# Mutating a helical minibinder against a bacterial DnaT-like protein

This site on a putative DnaT-like domain-containing protein from bacteria posed a problem of mixed chemistry. Exposed hydrophobic side chains lay among acidic and basic ones, so a partner had to cover nonpolar surface without stranding the charges beside it. The starting design was a 68-residue minibinder that laid two helices and their connecting loop against this face. All structures and binding effects described here came from computation, and none has been tested by experiment.

Target sequence: MSVTLTDDNSYVALDDANTYFNERLNVQSWDEAEDDDKKRALIMATTALDNLNFAGSKTDADQTLQFPRYDDASIPTEIEQATYESALALLDGVDIEFEKETMNLTEQRIGGVKVGYDSIVPAEHIIAGIPSYKAWLLLKPFLLSPDDIELFRI

Starting binder sequence: DLEEEIKEFIELMKELIKLFLKVLKRKIKRAKKGNKKHGLKQIKRFAKRFVQRMIRLIIAFIEYIKNQ

Computed backbone of the complex, before any changes:
């Protein structure tokens, strides 16, 4: 019943994640999790990242995950760190679908302007499906912007 | 109308609590099927985050009312 990390389902290895979290504060949810749940969190984090619209193209057209890109041989440190931070947030109890539903209810009932919606929860990363704001900040520079879409070059 | 805005905020809090309880019940049911110890810890963290969100929402609404 063991969970296995592969190059097709995770941007990072468990040992590397453990090293990262040894150097980070506020890692109680990581330290308390069993190895299989740590691996599940990393797989879920990788899937969430992989659903984003990244700039450029895969280094190898046959690779399963979106990184590496452009002809790079390795995955950027920022992508690895975003994977770790997203996994930690998932283990911390962030539930993306619950977050989205609460934002929808708040908007329907009273609107975001009345309560300073942005000051309560940075909604952008939740809408994008990323459970960690820190991860979102690391990911944003890699995203394809709407201005970079060249529809007429098809 | 201030009284109406307060009523709508109270209704929002009620709806958020109902949603939270629905999701909480589902998480508890799933924890009974799996590793109960780890499931309960994740449920506690989920609940803590919701309580913190509710407090922040209440504070934000109070600040909004003060600025009317």

Each variant was built on the working design, the best one up to that point, and compared with it.

1. V23M lengthened a side chain in the binder's first helix that rested against the target's F98. The variant was predicted to bind more weakly. Methionine still reached F98, but the binder's L19 lost the target's L105, and its H38 lost A33. A longer, more flexible side chain may have disturbed a fit that suited compact valine.

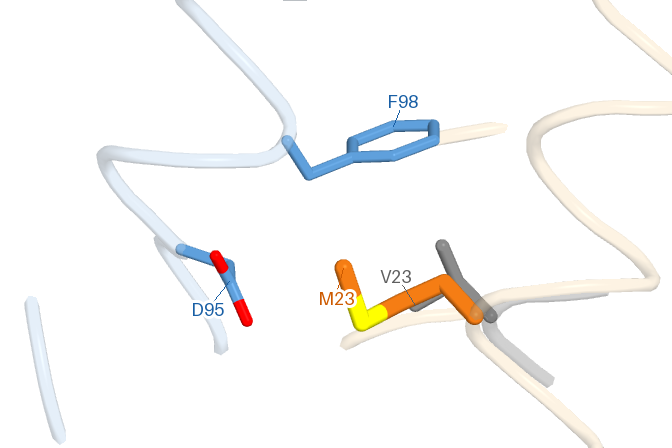
V23M beside the target's D95 and F98, with the old side chain in gray, the new one in orange and target residues in blue. Throughout, dashed lines are the polar contacts of just the one model drawn; a bond that most other predictions lack is treated as absent in the text.

2. F46I replaced a ring in the second helix that lay against the target's D95 and F98. Predicted binding became much weaker. Isoleucine touched only G93 of the target, and the binder's R49 lost its own contact with that glycine. The shorter, branched side chain probably could not fill the space next to F98.

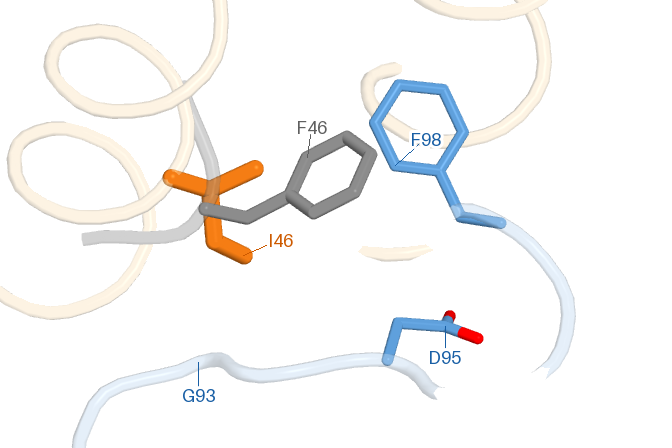
F46I with the target's G93, D95 and F98.

3. R45Q removed a charge from the second helix, where arginine had formed a salt bridge with the target's E32 and leaned on S29 and D92. This variant was predicted to bind more weakly. Glutamine merely grazed D92, so it seemed to have given up the ion pair without finding a replacement.

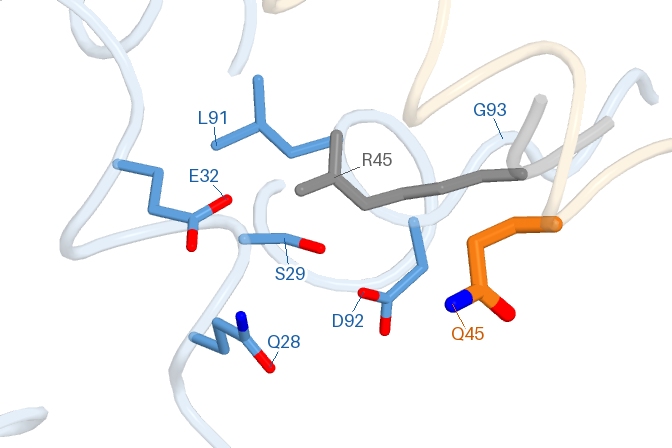
R45Q among the target's S29, E32, L91 and D92.

4. R56H changed a second-helix residue that only brushed the target's I120. Predicted binding was essentially unchanged, and the starting sequence remained the working design. Histidine made no lasting contact, which suggested that arginine had contributed little.

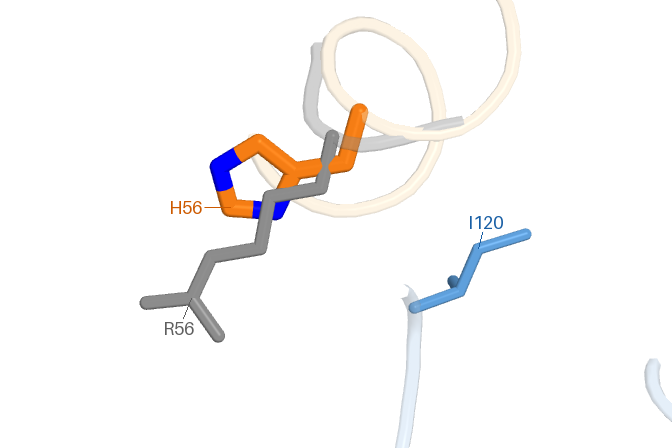
R56H near the target's I120.

5. R45N put a short amide in place of the arginine that met the target's S29, E32 and D92. The variant was predicted to bind more tightly and became the working design. Asparagine hydrogen-bonded to E32 and to the backbone of L91 while staying against D92. Elsewhere, the binder's K44 formed a salt bridge with E32, its F46 reached G93, and its H38 exchanged A33 for R40. Since glutamine offered the same amide, length was the likely difference: asparagine appeared to hold the group where it could bond, perhaps letting this end of the helix settle closer.

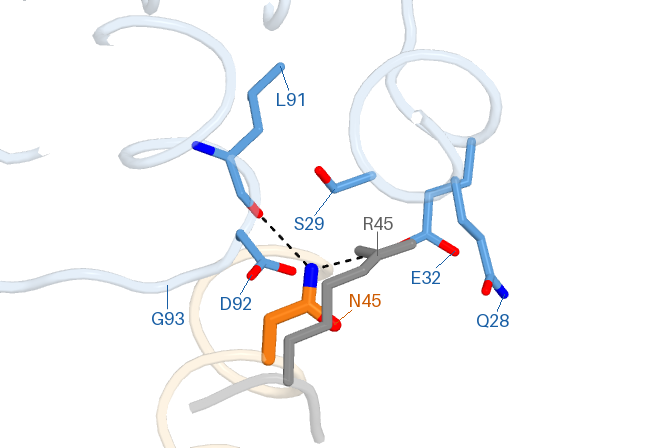
R45N among the target's S29, E32, L91 and D92.

6. R49N shortened a second-helix arginine that, in the new working design, paired with the target's D92 and lay along G93 and V94. Binding was predicted to stay about the same, and the mutation was not kept. Asparagine hydrogen-bonded to the backbone of D92. The binder's N45 lost its bond to E32, while its L57 and Y64 picked up the target's I120 and V113, so gains and losses may have cancelled.

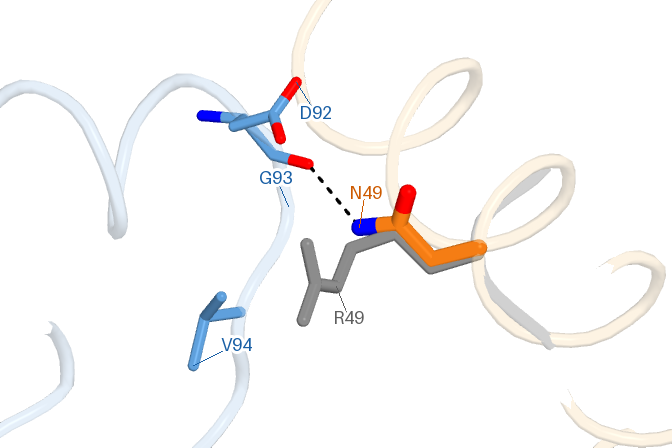
R49N with the target's D92, G93 and V94.

7. L12N made a first-helix position polar, where leucine had nestled among the target's L105, T106, R109 and I110. The variant was predicted to bind far more weakly. Asparagine retained only R109 and I110, the binder's L19 came off F98, and the binder's loop rearranged, with H38 moving from the target's R40 to D37. An amide was probably a poor match for this largely nonpolar patch, where it would shed water with little in return.

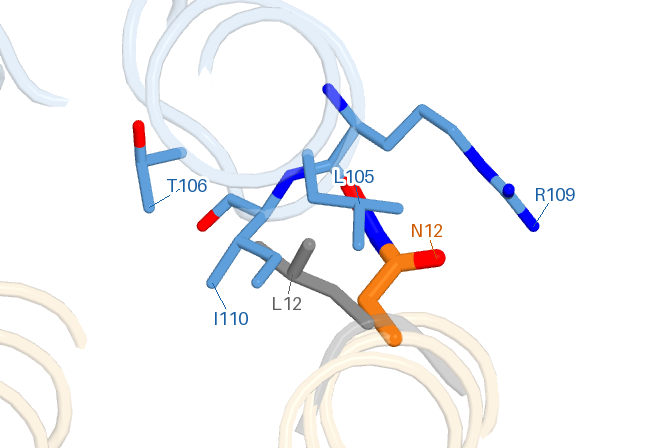
L12N against the target's L105, T106, R109 and I110.

8. R53N replaced a second-helix arginine that made a salt bridge with the target's E99 and a hydrogen bond with T102. There was no clear change in predicted binding, and the working design stood. Asparagine hydrogen-bonded to the target's Y117 and touched I120, while the binder's R49 took over the pairing with E99, which may have compensated. The binder's L12 also lost L105, T106 and I110, a sign that these contacts alone did not account for the effect of L12N.

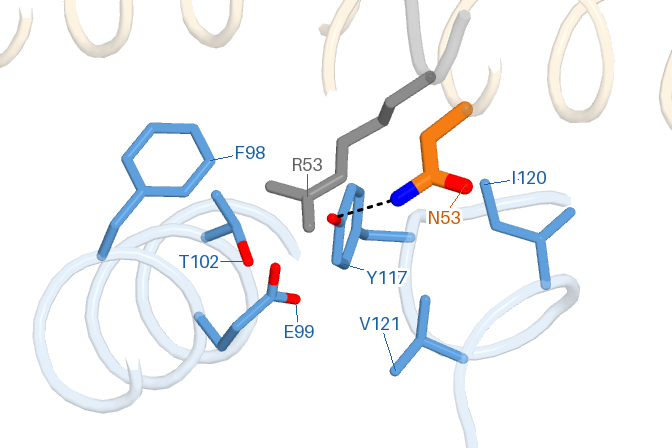
R53N with the target's E99, T102, Y117 and I120.

9. R56L placed a hydrophobic side chain where arginine had no persistent partner in the working design. The variant was predicted to bind about as tightly as before and was set aside. Leucine did meet the target's I120, and the binder's L57 and Y64 reached Y117 and V113. As with histidine, the identity of this apparently peripheral residue seemed to matter little.

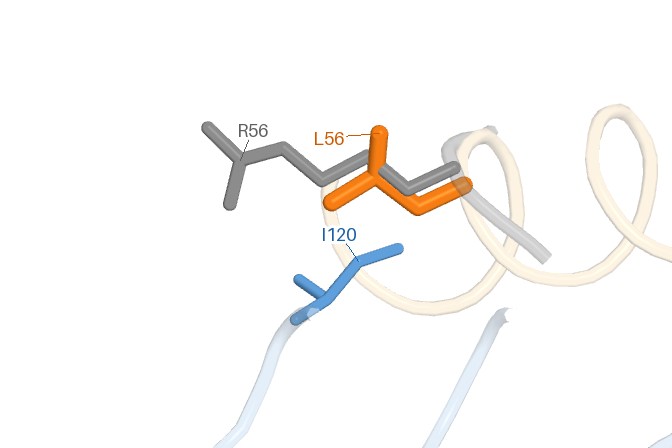
R56L near the target's I120.

10. K36L altered a lysine in the binder's loop that had only fleeting contact with the target's M1. Predicted binding weakened. Leucine found no stable partner, the binder's H38 lost R40, and its K44 and N45 both lost their bonds to the target's E32. Direct contacts at position 36 did not explain this; an indirect effect on the loop's shape was one possibility.

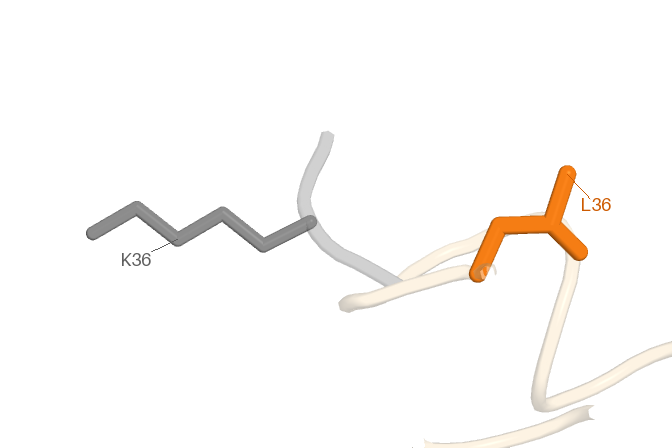
K36L, with the old binder superimposed on the new pose and no target residue near enough to be drawn.

11. A60V enlarged a small second-helix residue that sat against the target's V115. Predicted binding held level, so alanine stayed. Valine touched the target's G116 instead, apparently trading one modest contact for another.

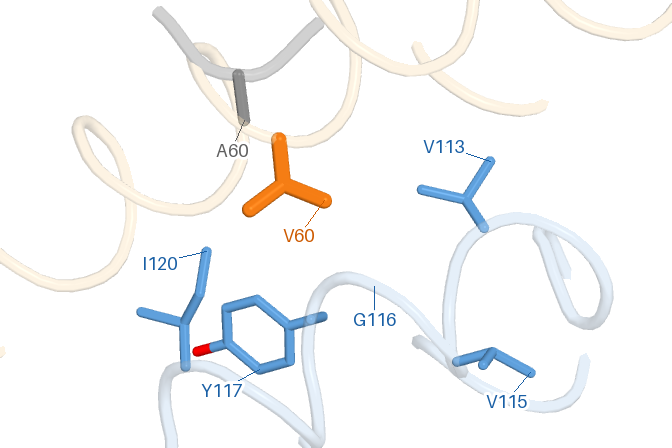
A60V beside the target's V115 and G116.

12. R53K kept the positive charge of the arginine that bonded to the target's E99 and T102, but changed its shape. The variant was predicted to bind more tightly, and K53 joined N45 in the working design. Lysine preserved the E99 salt bridge without the T102 hydrogen bond, and the binder's L57 gained the target's I120. The slimmer side chain may have fitted more easily than arginine while retaining the ion pair that asparagine could not make, though the contacts did not settle the reason.

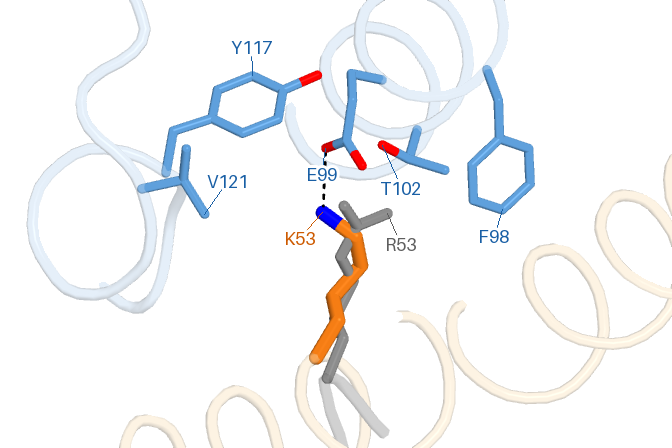
R53K with the target's E99 and T102.

13. R49W introduced a bulky ring in place of the arginine that paired with the target's D92 and ran along G93 and V94. This variant was predicted to bind much more weakly. Tryptophan kept G93 and V94 and hydrogen-bonded to E99, but the salt bridge was gone. The binder's L16 also lost L105, and its H38 and G39 lost their respective contacts with R40 and D37. Because uncharged asparagine had been tolerated here, bulk was a likelier cause than loss of charge alone.

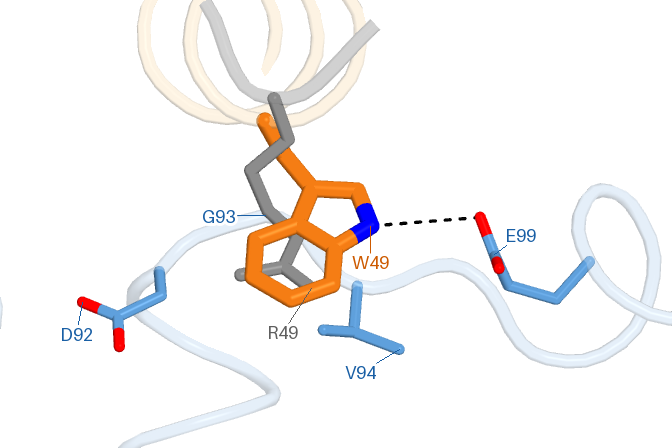
R49W with the target's D92, G93, V94 and E99.

14. E5D shortened an acidic residue near the start of the first helix that had no regular contact with the target. Predicted binding was much the same, and the mutation was not retained. Aspartate formed a salt bridge with the target's K114 and the binder's F9 reached I110, but its L19 and L57 lost L105 and I120. An exposed ion pair competes with water and may have added little.

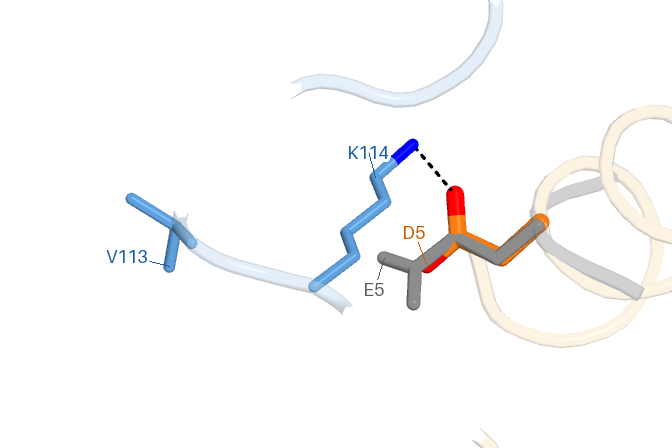
E5D near the target's V113 and K114.

15. F61M exchanged a ring late in the second helix, lying on the target's V115, for a flexible chain. The variant was predicted to bind comparably and was not carried forward. Methionine left V115 and only skimmed the target's Y117, implying that the ring's contact had been dispensable.

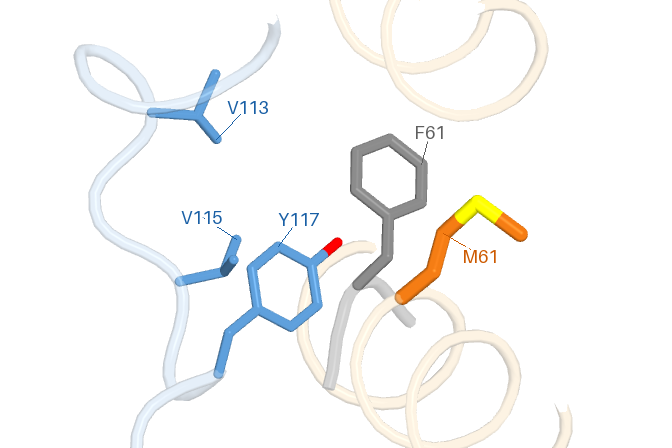
F61M with the target's V115 and Y117.

16. Y64W enlarged an aromatic residue near the binder's C-terminus that lightly touched the target's G112 and K114. Predicted binding neither rose nor fell appreciably, and tyrosine stayed. Tryptophan lay against K114 while the binder's L57 lost I120, so the larger ring appeared to bring no net benefit.

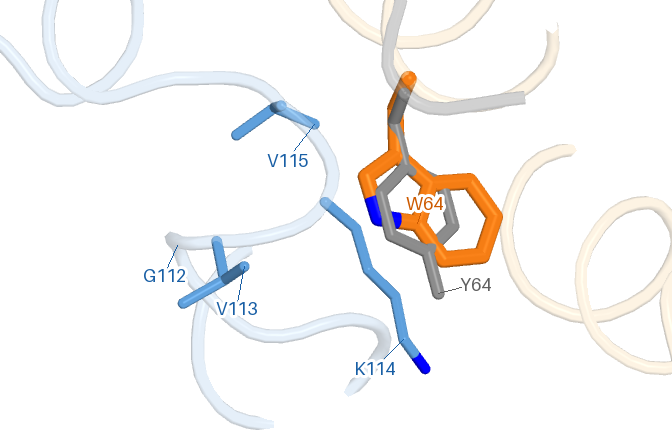
Y64W beside the target's G112 and K114.

17. F46L put leucine in place of the ring that now spanned the target's G93, D95 and F98. Binding was predicted to be far weaker. Leucine kept only F98, and the binder's H38, G39 and K41 lost contacts with the target's R40, D37 and E32, respectively. Together with F46I, this suggested that hydrophobicity was not enough, and that the broad, flat ring helped seat the helix.

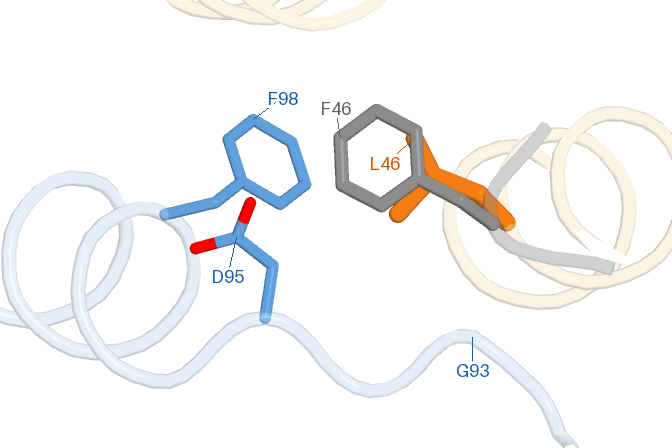
F46L with the target's G93, D95 and F98.

The best design overall was R45N/R53K. It was predicted to bind more tightly than the starting design, and its interface was modelled with confidence.

Final binder sequence: DLEEEIKEFIELMKELIKLFLKVLKRKIKRAKKGNKKHGLKQIKNFAKRFVQKMIRLIIAFIEYIKNQ

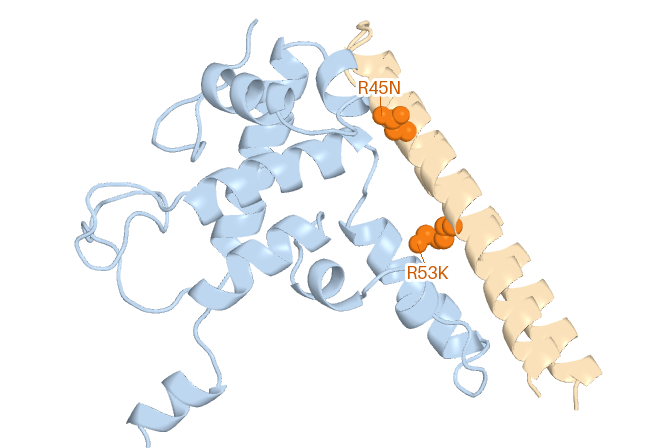
The final complex, with the target in pale blue, the binder in pale orange and the side chains of R45N/R53K as orange spheres.

For a binder to this target, the predictions favored a closely fitted nonpolar center. The target's F98 was surrounded by the binder's L19, F20, V23, F46 and F50. Of those tested, position 46 needed its aromatic ring and position 23 preferred valine to methionine. Along the same target helix, the patch around L105 and I110 favored a hydrophobic residue at binder position 12.

At the acidic border, the predictions favored polar side chains of the right size: asparagine at binder position 45 for the target's E32 and L91 backbone, lysine at 53 for E99, and arginine or asparagine at 49 for D92. Salt bridges from the binder's E8 and E15 to R109, and from its K27 to D95, were present in both the starting and final models but were not tested by mutation.

The changes to avoid were an aliphatic residue at binder position 46, an amide at 12, a bulky ring at 49, glutamine at 45 and leucine at loop position 36. Binder positions 5, 56, 60, 61 and 64 tolerated the substitutions tried, but new contacts there brought no predicted gain in binding.